Target, the divalent ion tolerance protein CutA1 from Parvibaculaceae: MSEDALLFIYTTVGDMDAAERIATALVEPGLAACVNIYPGMRSVYRWQGKVEIDEEVSLFIKVPAALSARAMEEVRRLHPYDVPALLEIPLGRVDGDYLAWAKEQTREQRY

Starting nanobody: QWQLVESGGGLVQAGGSLRLSCTASGFTLSDYNTGWYRQTAGNEREWVAFILRDGSTIYADSVKGRFTISRDNAKNTVYLQMNSLKPEDTAVYYCATEGGRRHGKTSWGQGTPVTVSS

Predicted starting complex, target first:
Amino acid sequence: MSEDALLFIYTTVGDMDAAERIATALVEPGLAACVNIYPGMRSVYRWQGKVEIDEEVSLFIKVPAALSARAMEEVRRLHPYDVPALLEIPLGRVDGDYLAWAKEQTREQRY
Amino acid sequence: QWQLVESGGGLVQAGGSLRLSCTASGFTLSDYNTGWYRQTAGNEREWVAFILRDGSTIYADSVKGRFTISRDNAKNTVYLQMNSLKPEDTAVYYCATEGGRRHGKTSWGQGTPVTVSS
């Protein structure tokens, strides 16, 4: 994957406060170009022998491939959960103007 | 049973200092990101400061340079040292722990009121 390729990091948290703290910590220093935050998501999972249903918040974090490992480390450090969902999602074709914008937002961290 | 108990709130003049304490029982604070929120009348609560599991700290912009969060693992207690207090710091302050191993909700203390008079 090209170092300039764009990808998502996907993670989930328990509330909007945590989501906004993580998003701001990535975007302000230019470690991510953008974070989309989606409240009202329902998680269904097994925990300690029981199936549970919780309301959570999804984050899609847009980063150049070159910064993905650093962005994931920062997300893990800030994350409320000891074992968070942290998934890298590669993208196919990205609109050229959007890619150029994303690279500009992350320029300081890439060099 | 798991409990968070705050103390140290009160009335203080602007420019003054106050130290809040939050002691946990039934669980180990250092296993969680732990911190403080505050709530003014008629508004949603807002986060103030957190100490992360690894001991690093983060602050809301409104309190950077004035507030310091710390943790004493031996006492299972987190502290918020509040200096250079302003009337807009008046709120009920809540201790909170975030999450669990894979998931979880923020757990709250009962709150300790702080009033900063001009």

The site on CutA1 combined helical residues (Arg21, Arg77, Leu78), a loop running from His79 to Val83, and a strand bearing Tyr45 and Trp47. In the starting nanobody, CDR2 and part of the framework lay against the helices, while CDR3 reached along the loop to the strand. Residues are numbered sequentially along each chain, not by an antibody scheme. All structures and binding outcomes here were computed, and none was measured. Each round altered the best design so far, called the parent, and was ranked against it.

Round 1 made the substitutions R101Y + H103G, and the variant ranked about level with the parent, which was kept. In CDR3, Arg101 had formed a salt bridge with target Asp82 and backbone hydrogen bonds with Asp82 and Val83. Tyrosine retained only the packing on target Trp47 and Val83. Gly103 gave up the histidine's contact with target Tyr45, which binder Arg102 took over.

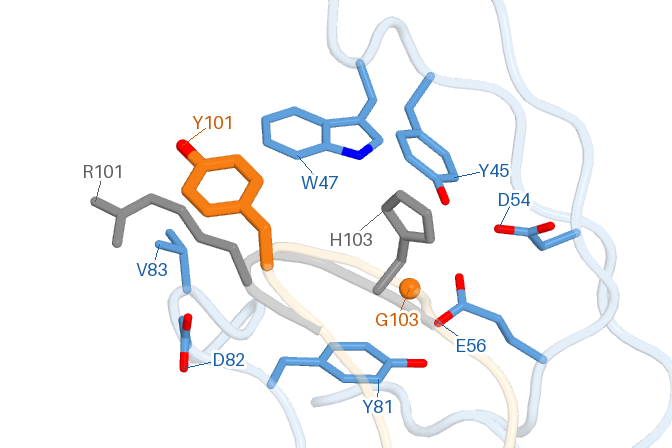
R101Y + H103G near target Tyr45, Trp47, Asp82 and Val83, with old side chains in gray, new ones in orange and target residues in blue. The close-ups each come from a single predicted structure, whose polar contacts are dashed; some don't hold up in repeat predictions, and the text doesn't count them.

In round 2, R101Y alone ranked far higher and became the parent. Tyr101 lacked the salt bridge but lay against target Trp47, Asp82 and Val83 with the backbone hydrogen bonds intact. In the binder's framework, Tyr37 gained a hydrogen bond to the backbone of target Asp17, and Trp47 gained one to target Thr24. Comparison with round 1 showed that, in this background, H103G cancelled the tyrosine's benefit.

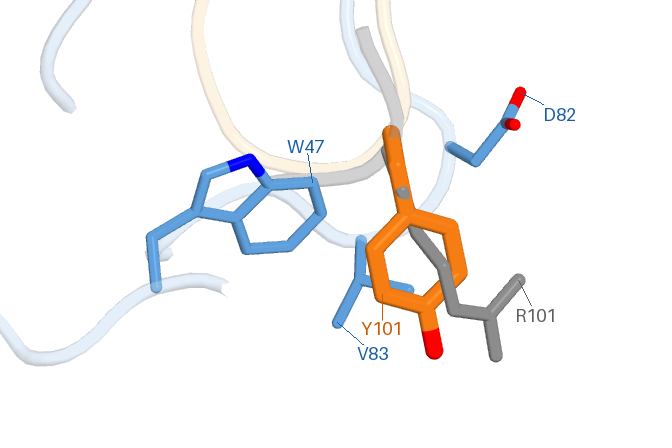
R101Y beside target Trp47, Asp82 and Val83.

Round 3 introduced G100R, which ranked higher and was carried forward. Glycine at this CDR3 position had bonded to target Asp82 through the backbone alone. Arginine kept that bond and added packing and a salt bridge, plausibly helping by giving the carboxylate a positive partner again. Some hydrogen bonds were lost in exchange, including those from binder Asn33 and Arg53 to the backbone of target His79.

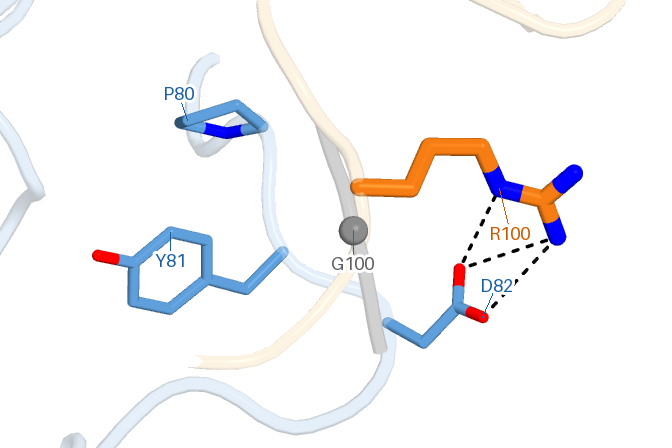
G100R with target Pro80, Tyr81 and Asp82.

With E98D in round 4, the design ranked lower. In CDR3, aspartate preserved the salt bridge to target Arg21 and the contact with Pro80, but no longer packed against Arg21. Since the charge was unchanged, the extra reach of glutamate probably mattered.

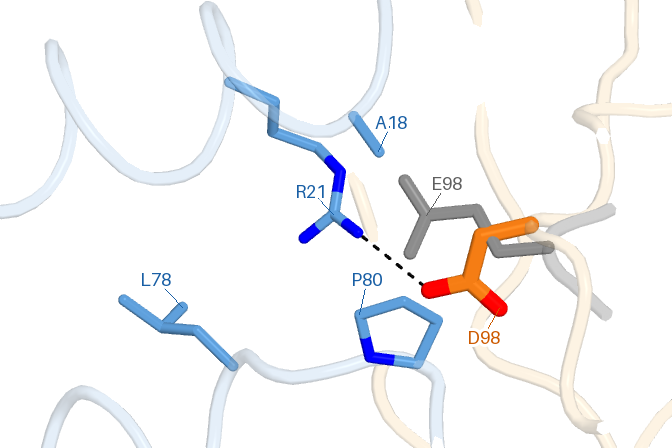
E98D among target Ala18, Arg21, Leu78 and Pro80.

Round 5 tested G104A, which left the ranking essentially unchanged and was not adopted. Glycine and alanine alike only grazed target Gly14 and Tyr81, so a methyl group at this point in CDR3 apparently had little to engage.

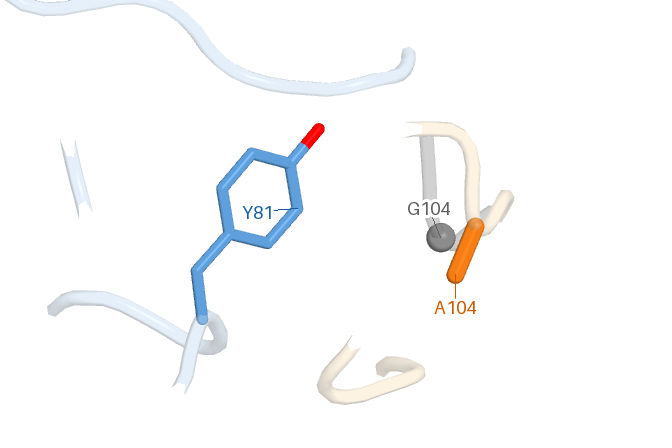
G104A near target Tyr81.

The substitution in round 6, I58W, ranked far lower. Ile58 in CDR2 had rested on target Arg21 and Leu78, whereas tryptophan rested on Ala25 and Leu78. The framework hydrogen bonds to target Asp17 and Thr24 also disappeared, suggesting that the bulky indole shifted the nanobody on the helices.

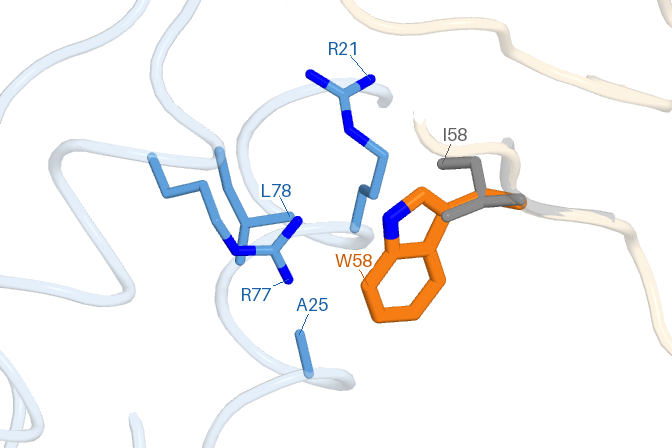
I58W with target Arg21, Ala25, Arg77 and Leu78, the old binder superimposed on the new pose.

Round 7 made K105N, and this variant ranked far below the parent. Lys105 in CDR3 had packed against target Gly14 and hydrogen-bonded to the backbones of Gly14 and Glu55. Asparagine, shorter and neutral, found no stable contact, probably because it could not span that distance. The framework bonds to target Asp17 and Thr24 were lost again, and new salt bridges from binder Asp54 and Lys64 to target Arg77 and Glu28, respectively, did not compensate.

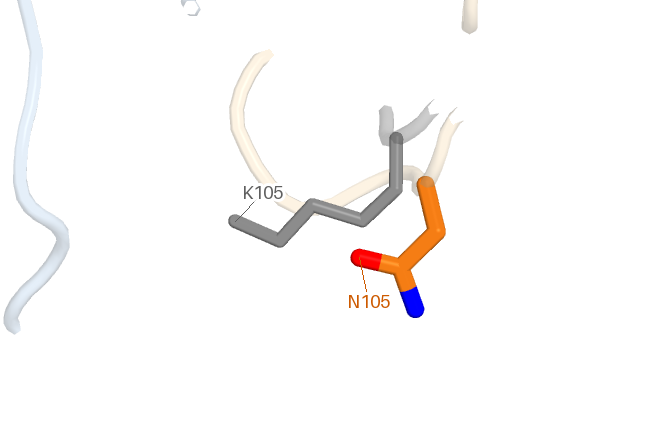
K105N with the old binder superimposed on the new pose and no target residue near enough to draw.

In round 8, G99M ranked about the same, so the parent stayed. Like the glycine before it, methionine merely brushed target Pro80 and Tyr81. CDR3 seemed to have room for a long side chain here without gaining anything from it.

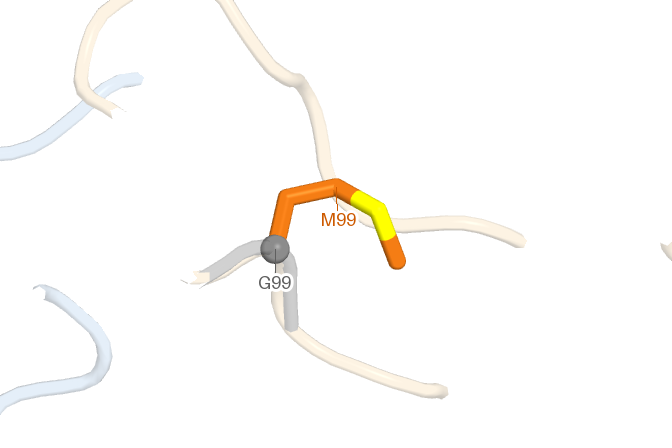
G99M, with no target residue close enough to be shown.

Round 9 combined F50D + K105T and ranked far lower. The pair removed the CDR2 ring that lay on target Arg21 and the lysine that reached target Gly14 and Glu55. The variant could not be placed reliably on the target, so its contacts were unknown, and this round alone could not apportion the loss.

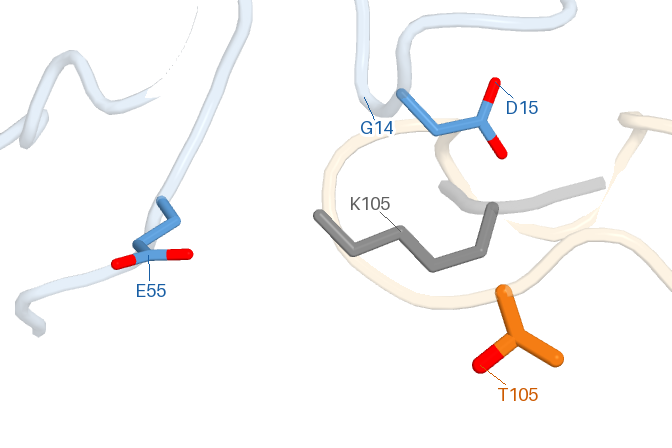
K105T near target Gly14, Asp15 and Glu55, with the variant overlaid on the earlier design's pose.

The pair I58L + R102H, in round 10, ranked lower. Leu58 kept the contact with target Leu78 but lost the one with Arg21, as tryptophan had. His102 still lay against target Tyr45 and also reached target Trp47. The missing Arg21 contact was a plausible cause, although neither substitution was tested alone.

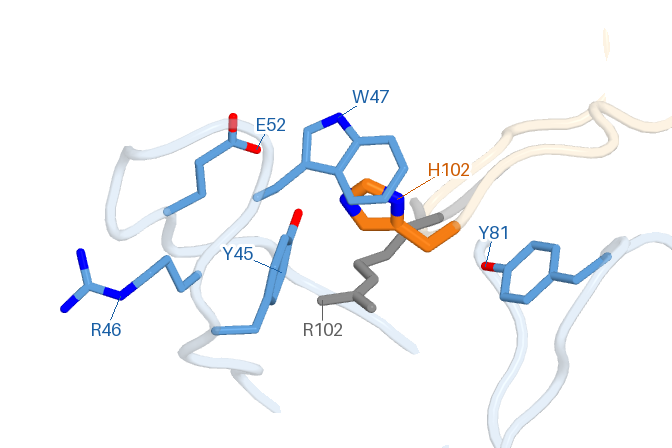
R102H beside target Tyr45, Trp47, Glu52 and Tyr81.

Round 11 applied N33I + R100N, and the result ranked below the parent. In CDR1, Asn33 had hydrogen-bonded to the backbone of target Leu78. Isoleucine, whose side chain cannot do so, leaned on target Pro80 instead. Asn100 lost all of the arginine's interactions with target Asp82 and only skimmed Pro80 and Tyr81. Either loss of polar contact could have contributed.

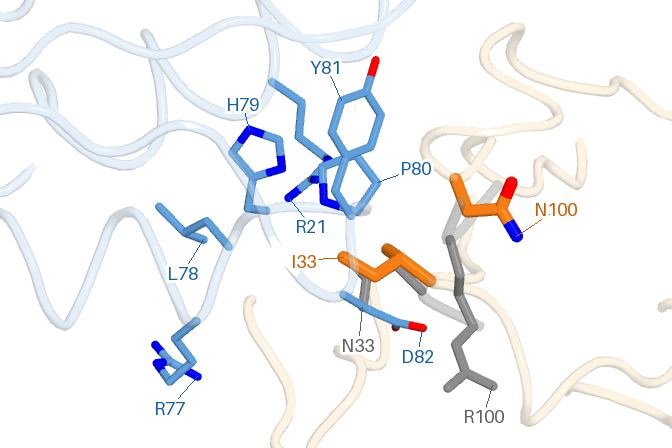
N33I + R100N with target Leu78, Pro80, Tyr81 and Asp82.

R100K, in round 12, ranked on a par with the parent and was not carried forward. Lysine kept the backbone bond and the packing with target Asp82, though not the salt bridge. This refined the reading of round 3: a long, positive side chain lying against Asp82 may have mattered more than the salt bridge itself.

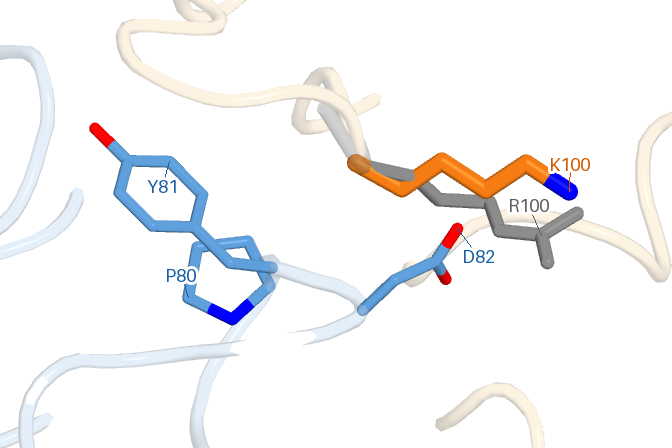
R100K next to target Pro80, Tyr81 and Asp82.

Round 13 introduced F50P, which ranked far lower. Proline still touched target Arg21, but binder Glu98 stopped packing on that arginine and binder Trp47 lost its bond to target Thr24. Proline offers no aromatic face to a guanidinium group, and it may also have distorted the CDR2 backbone.

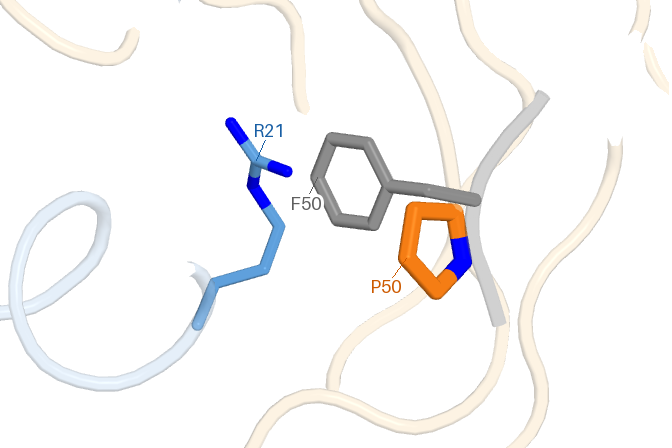
F50P beside target Arg21.

In round 14, F50D by itself ranked far below the parent. Where phenylalanine had rested on target Arg21, aspartate yielded no dependable model of the complex, despite a charge that might seem to complement arginine. F50D was therefore enough to produce a drop like that of round 9, leaving the effect of K105T unresolved.

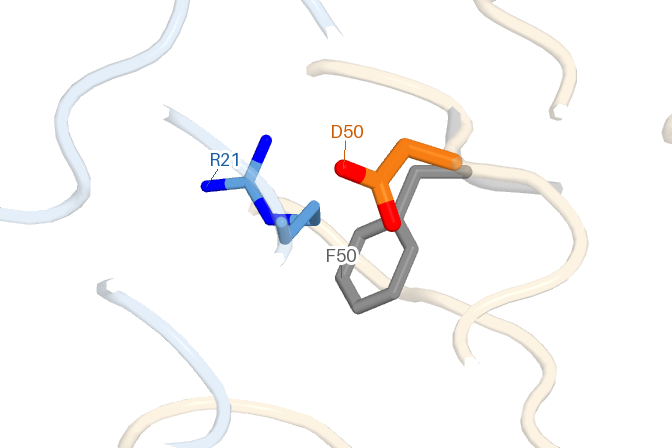
F50D and target Arg21, with the variant overlaid on the earlier design's pose.

Round 15 tested F50L, and it too ranked far lower. Leucine maintained contact with target Arg21, yet binder Asn33, Trp47 and Arg53 lost hydrogen bonds to target Leu78, Thr24 and Tyr81, respectively. Hydrophobicity alone thus seemed insufficient. The proline, aspartate and leucine results all fitted a need for a flat aromatic ring, perhaps for a cation–π interaction with Arg21.

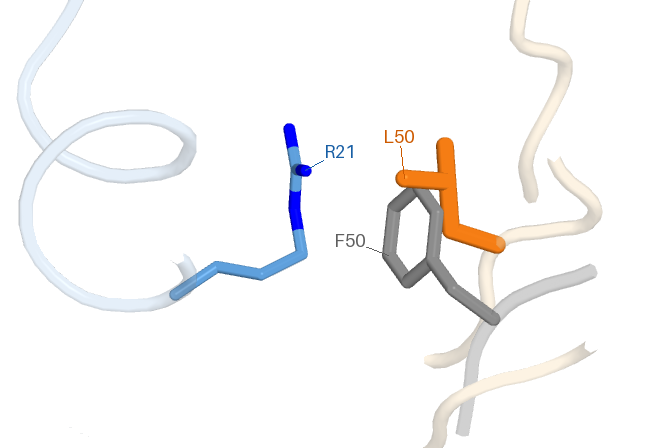
F50L against target Arg21.

Round 16 made Y101R + H103G, which ranked higher and became the parent. In the preceding parent, Tyr101 had only lightly touched target Trp47, Tyr81 and Asp82, a looser fit than in round 2. Arg101 packed on target Trp47 and formed a salt bridge with Glu52, rather than with Asp82 as at the start. Gly103 gave up the histidine's hydrogen bond to target Tyr45 and its contact with target Asp54, but bonded through its backbone to target Tyr81. Neither substitution could be credited separately. One interpretation is that, with binder Arg100 now occupying Asp82, Arg101 was free to pair with another acid, while glycine let the loop adjust.

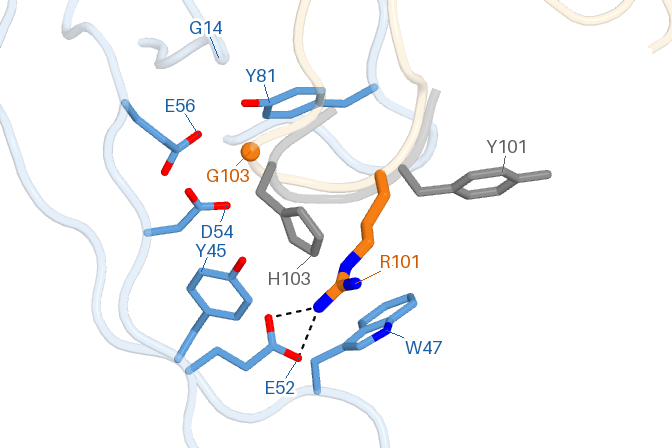
Y101R + H103G among target Tyr45, Trp47, Glu52, Asp54 and Tyr81.

With T106R in round 17, the design ranked far lower. Thr106 in CDR3 had hydrogen-bonded to target Asp15 through both its backbone and its hydroxyl. Arginine replaced these bonds with a salt bridge, while binder Tyr37, Trp47 and Gly103 lost their bonds to target Asp17, Thr24 and Tyr81. The long side chain probably disturbed a close fit that threonine allowed.

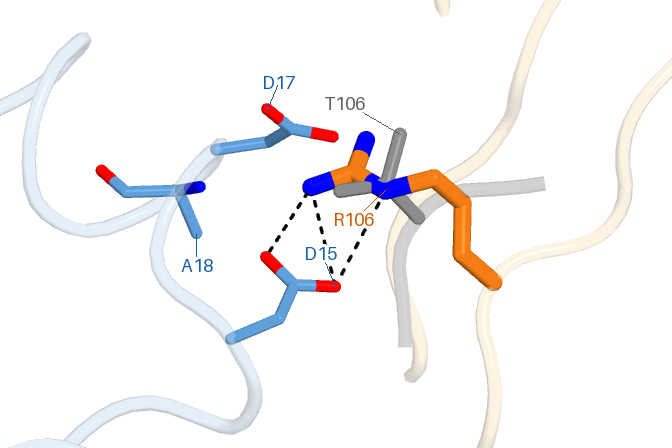
T106R near target Asp15, Asp17 and Ala18.

The best design overall was that of round 16: QWQLVESGGGLVQAGGSLRLSCTASGFTLSDYNTGWYRQTAGNEREWVAFILRDGSTIYADSVKGRFTISRDNAKNTVYLQMNSLKPEDTAVYYCATEGRRRGGKTSWGQGTPVTVSS

It ranked far higher than the starting nanobody, and its interface was predicted with confidence. Because position 101 had returned to arginine, it differed from the start only by G100R + H103G.

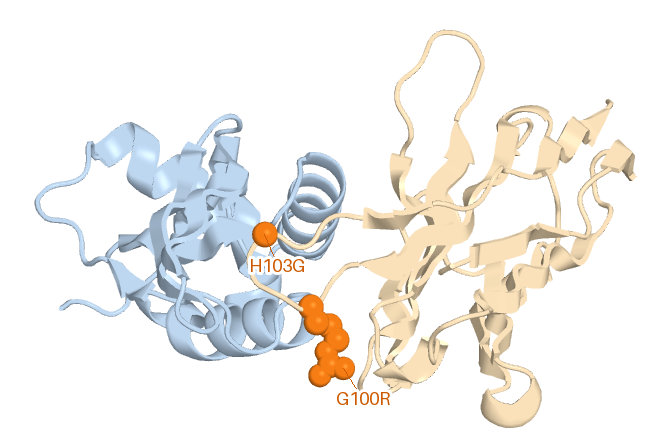
The whole final complex, with the target in pale blue, the binder in pale orange and side chains that differ from the start as orange spheres.

On the helical side of this target, the predictions favored a binder that surrounded target Arg21 with an aromatic Phe50, a β-branched Ile58 and a Glu98 long enough to pack as well as pair its charge. Hydrogen bonds from framework Tyr37 and Trp47 to target Asp17 and Thr24 accompanied the higher-ranking designs, and their loss recurred in the steepest drops.

In CDR3, the predictions favored arginine or lysine at position 100 against target Asp82, a long Lys105 reaching the target backbone, and a small, hydroxyl-bearing Thr106 at target Asp15. Binder positions 101 and 103 depended on context, with arginine and glycine preferred as a pair once Arg100 was present. Enlarging binder Gly99 or Gly104 made little difference. The changes to avoid were removing the aromatic ring at 50, adding bulk at 58 or 106, shortening 98 or 105, and giving up the polar contacts of 33 and 100 together. A new salt bridge did not rescue predicted binding when it came at the cost of the existing fit.